# A helical minibinder against a Flavobacteriaceae sigma factor sensor

The starting design was a three-helix minibinder of 86 residues, set against the sensor of an ECF-type sigma factor from a Flavobacteriaceae bacterium.

Target sequence: MKITTFKYYQYLVITLGLVFTLFGTAQEKRSFEERMERMKTIKRQYFNENISFTEKEKSAFWPVHDKHQEIIWGLHAREKKQLRKFRELGEQASEEDSSYFLDEMSKIEIERHQEKLRYFEELKTILPSSKILDQYKAEDDFKENLIKRYRRKDKARNP

Starting design: SMPDKMIAVFEAIFRFFSSLDSDIGRMLGPTYRSTRRRMKAVAKEAEENPEIEPADTRASLMSLILEFLAELYLVIKELDRRRAAQ

Predicted structure:
Amino acid sequence: MKITTFKYYQYLVITLGLVFTLFGTAQEKRSFEERMERMKTIKRQYFNENISFTEKEKSAFWPVHDKHQEIIWGLHAREKKQLRKFRELGEQASEEDSSYFLDEMSKIEIERHQEKLRYFEELKTILPSSKILDQYKAEDDFKENLIKRYRRKDKARNP
Amino acid sequence: SMPDKMIAVFEAIFRFFSSLDSDIGRMLGPTYRSTRRRMKAVAKEAEENPEIEPADTRASLMSLILEFLAELYLVIKELDRRRAAQ
Repeated sequence: MKITTFKYYQYLVITLGLVFTLFGTAQEKRSFEERMERMKTIKRQYFNENISFTEKEKSAFWPVHDKHQEIIWGLHAREKKQLRKFRELGEQASEEDSSYFLDEMSKIEIERHQEKLRYFEELKTILPSSKILDQYKAEDDFKENLIKRYRRKDKARNP
Repeated sequence: SMPDKMIAVFEAIFRFFSSLDSDIGRMLGPTYRSTRRRMKAVAKEAEENPEIEPADTRASLMSLILEFLAELYLVIKELDRRRAAQ
């Protein structure tokens, strides 16, 4: 009885150690980059299926779009980092902490807007207006379609 | 992927402790099913939303595993109490 219970507590301690050993120091940055590359691959396939680019248009568009996407993802990563840092302060956030957070979020929004304008201007140099509209629509549709594909895939695999 | 590995390890933990003592399996069954469901939801959201940092996903899954292990501790303690009262 005592020995059996002691072994259960021993196993629990060992289990805690294994969990922290296996998962305590994951390589977050590399995993994020791998997820981003997979998402880029899926998006390229979707755009190629839904936008009638000429070969010249494809060659000009994808470097411009890829650069834009990386800048937007960088801004989003900065935003998430600021949100996490502020949440970690919680109830102990000073007025200075709150003011700094608001200033950083404001800077991110300004930069996001500036990048969207820069991207639009660059698209005008490489695509006719109708194809610019097509790629904006495809971007919005991709976000919604990705959510729907995940839900349909989950239902289809429901054994 | 790291979320799938964490879920697989979580499932192995429950199966191991259930095999040690069927009362552990019985008492923790509802908590196991609930925790597993929540972990799958966290992994699903991380896969669909590239805006979620892998570190945040890992932290959420780790928190769920630790919460379950805390419940396991309470179950072991309760079994200890019941069996010592014989």

The binder's first and third helices lay along the target's hydrophobic N-terminal helix, from Thr5 to Phe23. The loop before the binder's third helix reached the target's Met39, Trp73 and His76, while binder residues Glu53 and Asp56 paired with the target's Arg84.

All structures and outcomes here were computed, and none was verified by experiment. Each trial mutated the best design so far, called the template.

## The edges of the interface

Trial 1 changed lysine 44 to isoleucine and glutamate 53 to tryptophan, and was predicted to be tolerated, without gain. Position 53 exchanged its salt bridge with the target's Arg84 for packing against Ala77, and position 44 gave up a marginal contact. The new packing may have offset the lost ion pair. The template stayed.

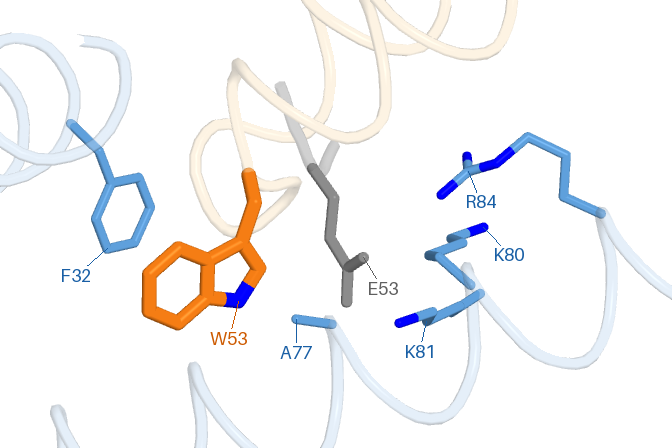
Glutamate 53 to tryptophan near the target's Ala77 and Arg84, with the old side chain gray, the new one orange and target residues blue. Each close-up shows one of several predicted models, with close polar atoms joined by dashes; a bond that most other predictions lack is treated as absent in the text.

In trial 2, aspartate 21 to phenylalanine and leucine 66 to arginine left the modelled interface about as good as before. The binder took a different pose. Phe21, unable to keep the aspartate's hydrogen bond to the target's Tyr8, lay against Phe6 and Tyr9, while position 66 moved from the target's Phe20 to Thr21. Neither mutation was kept.

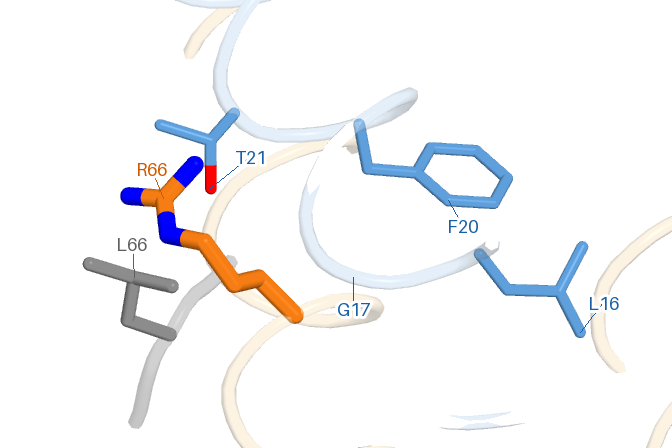
Leucine 66 to arginine, with the target's Phe20 and Thr21.

Trial 3 combined glutamate 47 to methionine, aspartate 56 to glutamate, methionine 62 to arginine and isoleucine 65 to valine, with a neutral predicted effect. Arg62 packed against the target's Phe20 and Phe23 and hydrogen-bonded to the Phe23 backbone, using both its aliphatic stem and its polar tip. Val65 retained the target's Val19 and Met47 reached Arg151, but Glu56 lost the bridge to Arg84. Gains and losses apparently balanced, and the template stood.

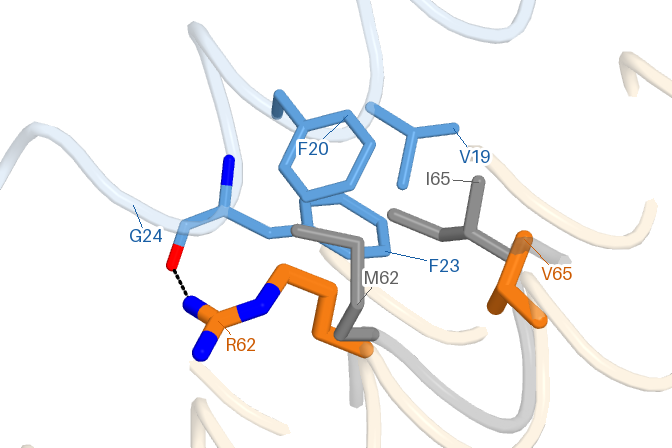
Methionine 62 to arginine and isoleucine 65 to valine, beside the target's Val19, Phe20 and Phe23.

Glutamate 48 to aspartate and arginine 58 to lysine, in trial 4, made no real difference to predicted binding. The shorter Asp48 no longer packed against the target's Tyr150. Position 58 traded a salt bridge with the target's Glu28 for packing and a backbone hydrogen bond at Phe23. These mutations were also dropped.

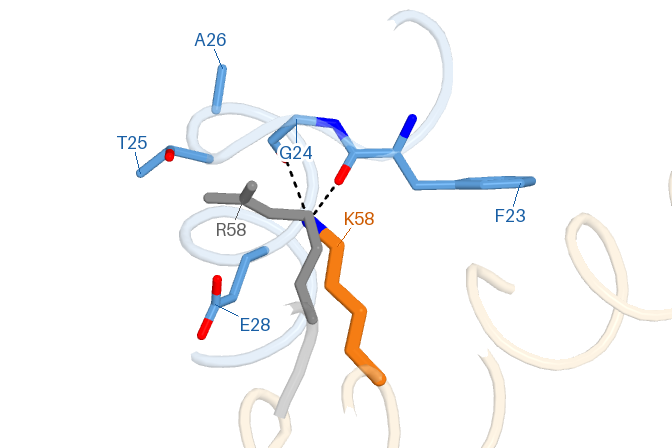
Arginine 58 to lysine, with the target's Phe23 and Glu28.

## Along the target's N-terminal helix

Trial 5 changed phenylalanine 17 to tyrosine and lysine 77 to glycine, and the modelled interface improved. Phe17 had simply packed against the target's Tyr11. Tyrosine kept that contact and added hydrogen bonds to Thr15 and to the backbone of Tyr11 and Leu12. Where Lys77 had only brushed the target's Tyr9, the backbone of Gly77 now hydrogen-bonded to it.

Such directional bonds could help fix the binder's position on an otherwise greasy helix, although the credit could not be divided between the mutations. The pose shifted, and this design became the template.

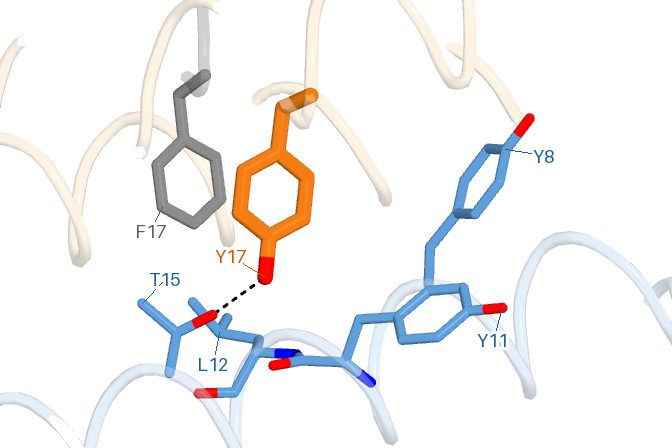
Phenylalanine 17 to tyrosine, against the target's Tyr11, Leu12 and Thr15.

## The binder's loop and its flanking helices

Trial 6 introduced lysine 44 to aspartate, asparagine 49 to isoleucine, glutamate 53 to methionine and arginine 58 to glutamine. Together they were expected to enhance affinity greatly. In the template, none of these positions had held the target firmly. Now, in a shifted pose, Asp44 formed a salt bridge with the target's Arg84, and Gln58 hydrogen-bonded to the Phe23 backbone. Ile49 packed against the target's Phe32, Met36 and Trp73, and Met53 against Met39, Ile42 and Leu146. The binder's Glu45 also gained a bridge to Arg35.

The likely explanation was that nonpolar loop residues now met a nonpolar surface, with acids facing the arginines around it. All four mutations were carried forward.

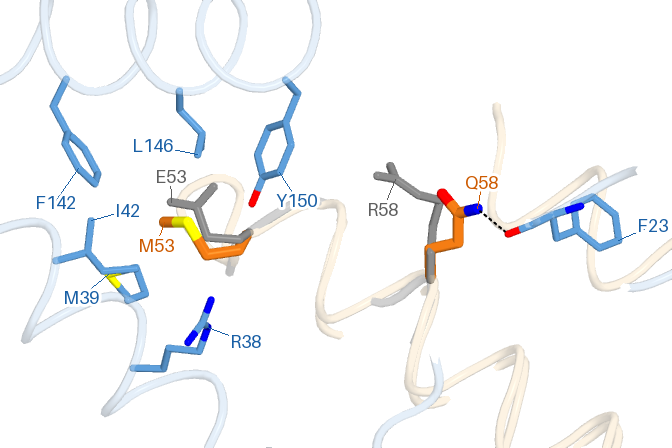
Glutamate 53 to methionine and arginine 58 to glutamine, with the target's Phe23, Met39, Ile42 and Leu146, and the old binder overlaid on the new pose.

Trial 7 made isoleucine 13 to leucine, glutamate 45 to alanine, aspartate 56 to glutamate and methionine 62 to glutamine, and the predicted effect was strongly negative. Leu13 still packed against the target's Thr15, but Ala45 lost Phe32 and Arg35, and Glu56 failed to keep the aspartate's bridges to Arg30 and Arg38. Gln62 only skimmed the target's Val19, Phe20 and Phe23, where methionine had packed. The pose shifted, and no single loss could be blamed. The template was retained.

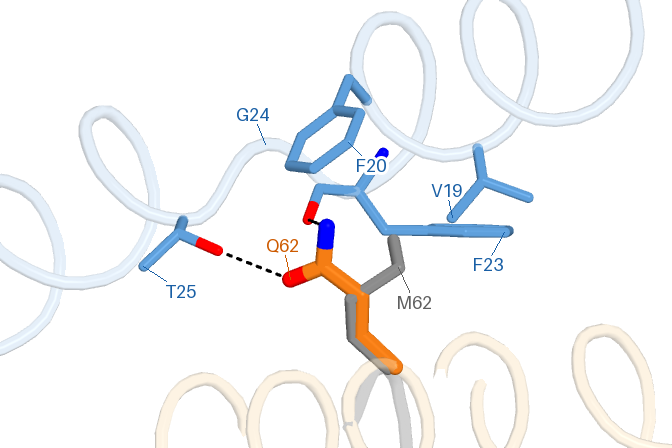
Methionine 62 to glutamine near the target's Val19, Phe20 and Phe23, with the old binder overlaid on the new pose.

With proline 50 to valine and glutamate 51 to tyrosine, trial 8 was far less likely to bind, by the model, and was discarded. Val50 lost the proline's contact with the target's His76. Tyr51 packed widely, including against the target's Trp73 and Phe142, and hydrogen-bonded to Glu139, but it gave up the glutamate's hydrogen bond to Trp73 and salt bridge to Lys143. The pose shifted and the binder's Asp44 left Arg84. Extra packing apparently could not replace those pairings, or perhaps the proline's rigidity.

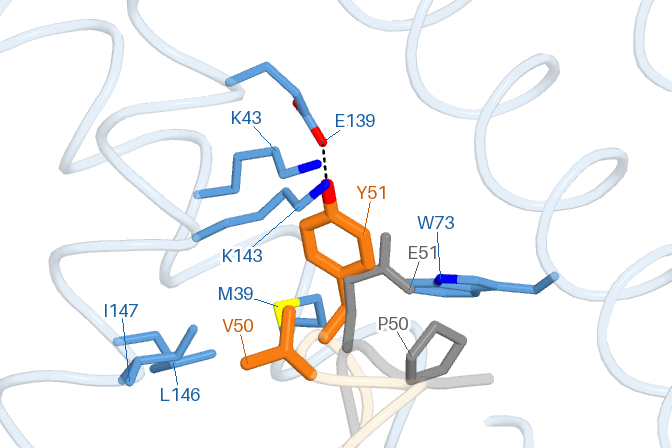
Glutamate 51 to tyrosine and proline 50 to valine, with the target's Met39, Trp73, Glu139 and Lys143.

## Contacts around the target's Thr15 and Arg84

Trial 9 brought tyrosine 17 to histidine, aspartate 44 to lysine, alanine 55 to aspartate and serine 60 to threonine. The modelled interface deteriorated sharply. His17 kept the hydrogen bond to the target's Thr15 but lost those to the backbone. Lys44 could not pair with the target's Arg84, Asp55 sat near the like-charged Glu28, and Thr60 made no lasting contact. Mismatched charge plausibly contributed, and the template was unchanged.

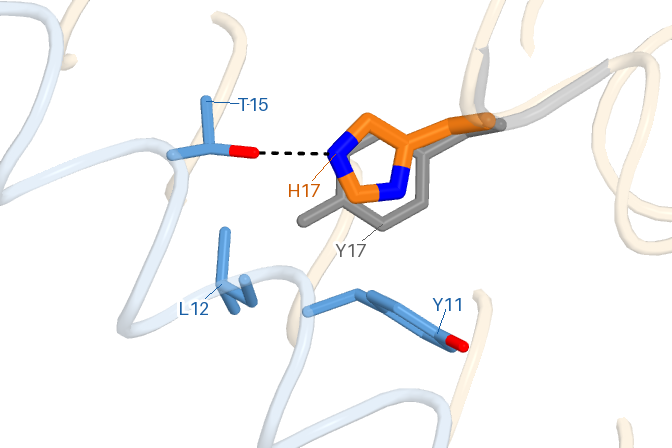
Tyrosine 17 to histidine beside the target's Tyr11, Leu12 and Thr15, with the old binder overlaid on the new pose.

In trial 10, aspartate 44 to methionine and proline 54 to tyrosine were predicted to be highly damaging. As the pose shifted, Met44 settled against the target's Tyr150 and Asp154 instead of Arg84. Position 54 left the target's Tyr150 for Arg35, and the binder's Glu45 lost its bridge to that arginine. Both new side chains found partners, but seemingly at the cost of the surrounding ion pairs. Neither was kept.

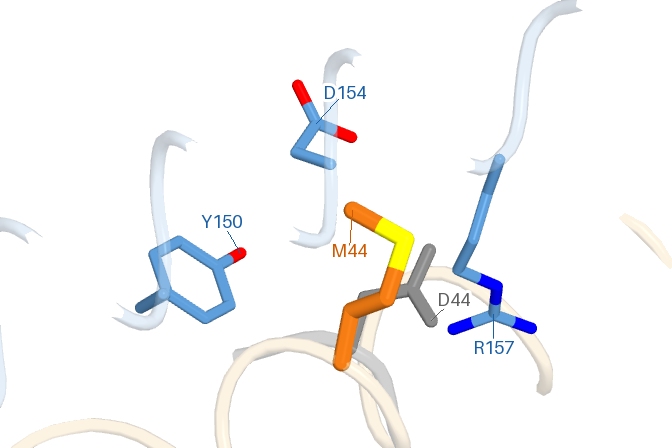
Aspartate 44 to methionine near the target's Tyr150 and Asp154, with the old binder overlaid on the new pose.

Trial 11 changed lysine 5 to glutamate, tyrosine 17 to phenylalanine, aspartate 44 to lysine and glutamine 58 to phenylalanine, which was expected to reduce affinity greatly. Glu5 and Lys44 had no stable partners. Phe17 lay against the target's Leu12, Val13 and Leu16 without hydrogen bonds, and Phe58 packed against Gln27 instead of bonding to the Phe23 backbone. The binder adopted a different pose, perhaps because several polar anchors went at once. The template stood.

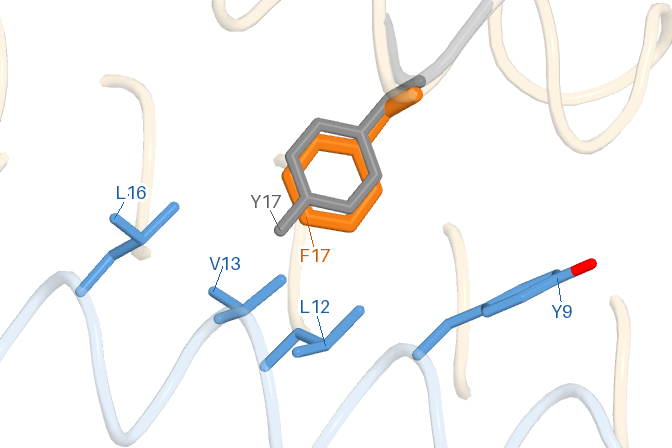
Tyrosine 17 to phenylalanine by the target's Leu12, Val13 and Leu16, with the old binder overlaid on the new pose.

## The target's loop and basic patch

For trial 12, arginine 38 to glutamine and leucine 66 to glutamine, the predicted effect was positive. Gln66 kept the leucine's contact with the target's Phe20 but not with Gln27, and Gln38 only grazed Lys29. The gains appeared nearby: the binder's Ser63 packed against the target's Lys29, Glu67 formed a salt bridge with it, and Ser60 hydrogen-bonded to the Arg30 backbone. Removing a positive charge may have eased the approach of this basic loop, though the mutated residues' own contacts explained little. This design became the template.

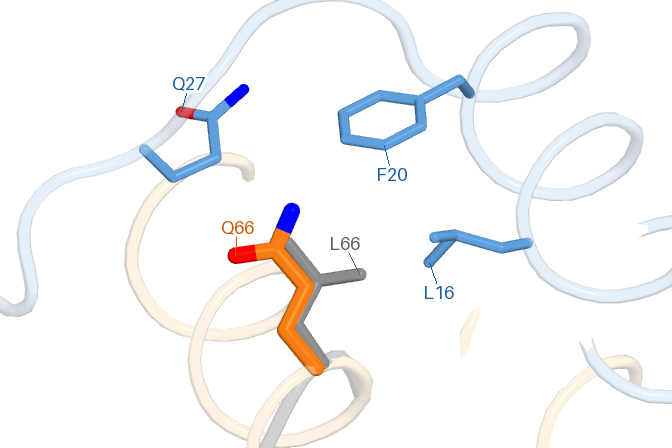
Leucine 66 to glutamine, with the target's Leu16, Phe20 and Gln27.

Methionine 6 to glutamate and glutamate 48 to arginine followed in trial 13, and the modelled interface deteriorated markedly. Glu6 still touched the target's Phe23, but placed a charge against a nonpolar ring. Glu48 had packed against the target's Ala77, Lys80 and Lys81, bridged to Arg84 and made a backbone hydrogen bond to His76. Arg48 retained only Ala77, and the bridges from the binder's Asp44 and Glu51 also disappeared. Repulsion from the basic patch was a likely factor, and both mutations were dropped.

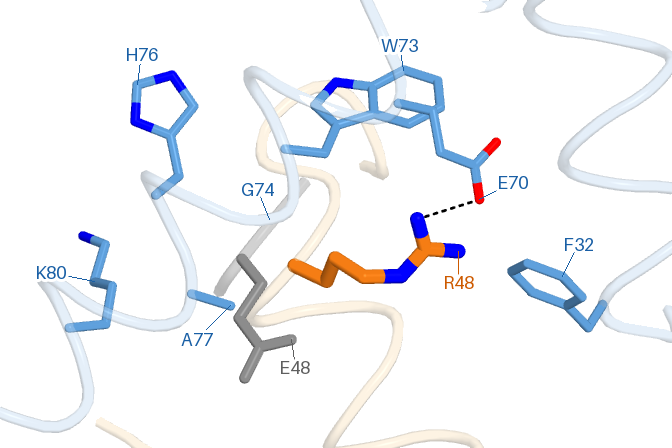
Glutamate 48 to arginine, with the target's His76, Ala77 and Lys80.

## The binder's first helix and loop region

Trial 14 paired tyrosine 17 to phenylalanine with methionine 53 to aspartate, giving a design less likely to bind, by the model. Without its hydroxyl, residue 17 again lost its hydrogen bonds, and the binder's first helix slid toward the target's Leu16 and Phe20. Asp53, short and charged, lost the target's Ile42 and scarcely reached Leu146. Either change could have been responsible, and the template remained.

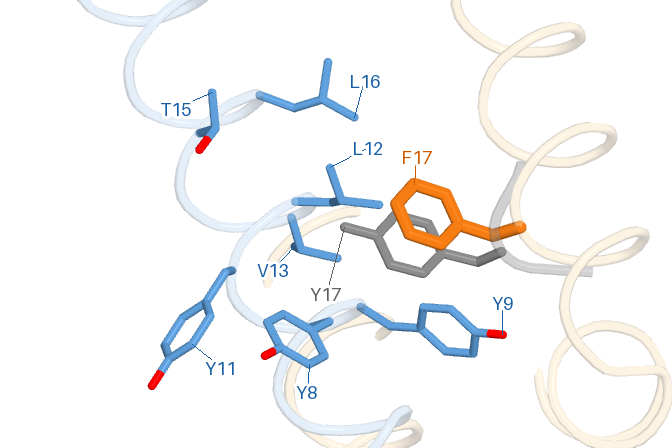
Tyrosine 17 to phenylalanine, among the target's Tyr11, Leu12, Thr15 and Leu16.

In trial 15, phenylalanine 16 to valine and valine 42 to phenylalanine had a strongly negative predicted effect. Val16 no longer reached the target's Tyr11, and the neighbouring Tyr17 and Leu20 lost some packing. Phe42 gained contact with the target's Arg35, but the binder's Ile52 lost Phe32. Shrinking one side chain and enlarging the other may have disturbed both patches, and neither mutation was retained.

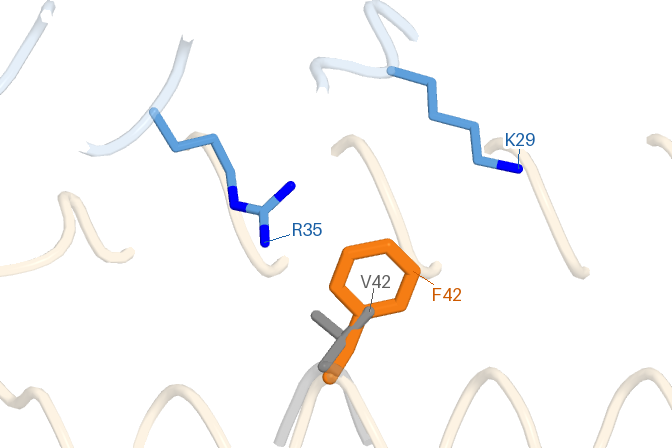
Valine 42 to phenylalanine, with the target's Lys29 and Arg35.

Trial 16 changed glutamate 51 to alanine and aspartate 56 to leucine, and was predicted to be very damaging. Ala51 lost the glutamate's contacts with the target's Met39, Trp73 and Lys143. Leu56 lost the packing against Arg35 and the bridge to Arg38. Although Glu51 had sat near the target's like-charged Glu139, removing both acids apparently cost far more than that relief was worth. The template was kept.

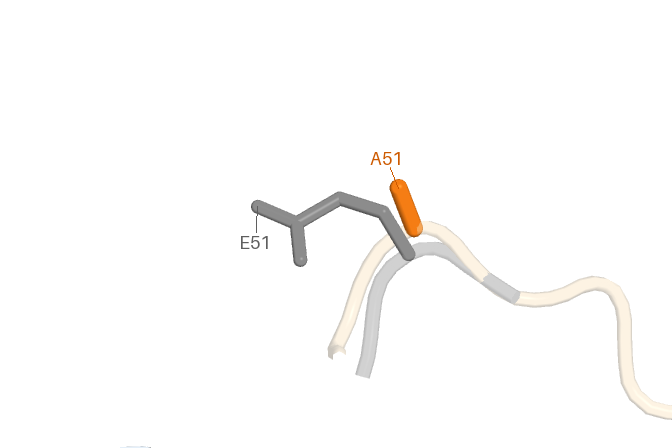
Glutamate 51 to alanine, with the old binder overlaid on the new pose and no target residue close enough to draw.

## The interface as a whole

The best design came from trial 12 and carried the mutations of trials 5, 6 and 12. By the model, it was far more likely to bind than the starting design, and its interface was confidently predicted.

Final design: SMPDKMIAVFEAIFRFYSSLDSDIGRMLGPTYRSTRRQMKAVADEAEEIPEIMPADTQASLMSLIQEFLAELYLVIGELDRRRAAQ

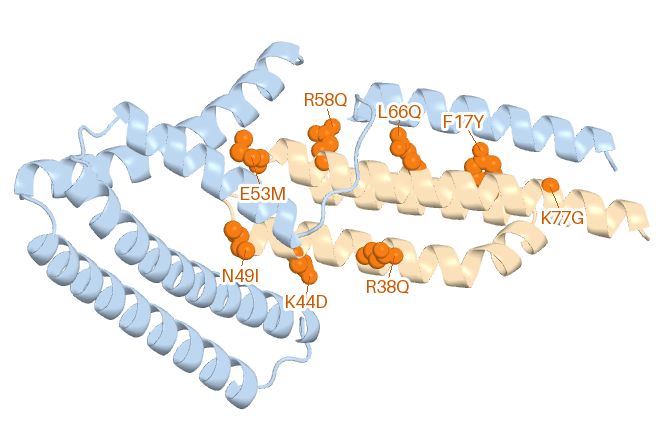
The final complex, with the target pale blue, the binder pale orange and the side chains that differ from the start as orange spheres.

Because mutations came in groups, individual preferences remained inferences. Along the target's N-terminal helix, the predictions favored nonpolar packing from binder residues such as Met6, Ile13, Phe16, Leu20 and Leu69, with Tyr17 adding hydrogen bonds around the target's Thr15. Polar side chains, notably Gln58, Ser60 and Glu67, suited the end of that helix and the loop beyond it.

At the second patch, the predictions favored hydrophobic residues at binder positions 49 and 53, facing the target's Phe32, Trp73, Ile42 and Leu146. Acids belonged around them: at 44, 47 and 48 for the target's Arg84, at 45 for Arg35, at 56 for Arg38 and at 51 for Lys143. The changes to avoid, by the model, were trading those acids for basic or nonpolar residues, replacing the binder's Tyr17 or its prolines at 50 and 54, and shrinking or charging side chains that faced the target's hydrophobic surfaces.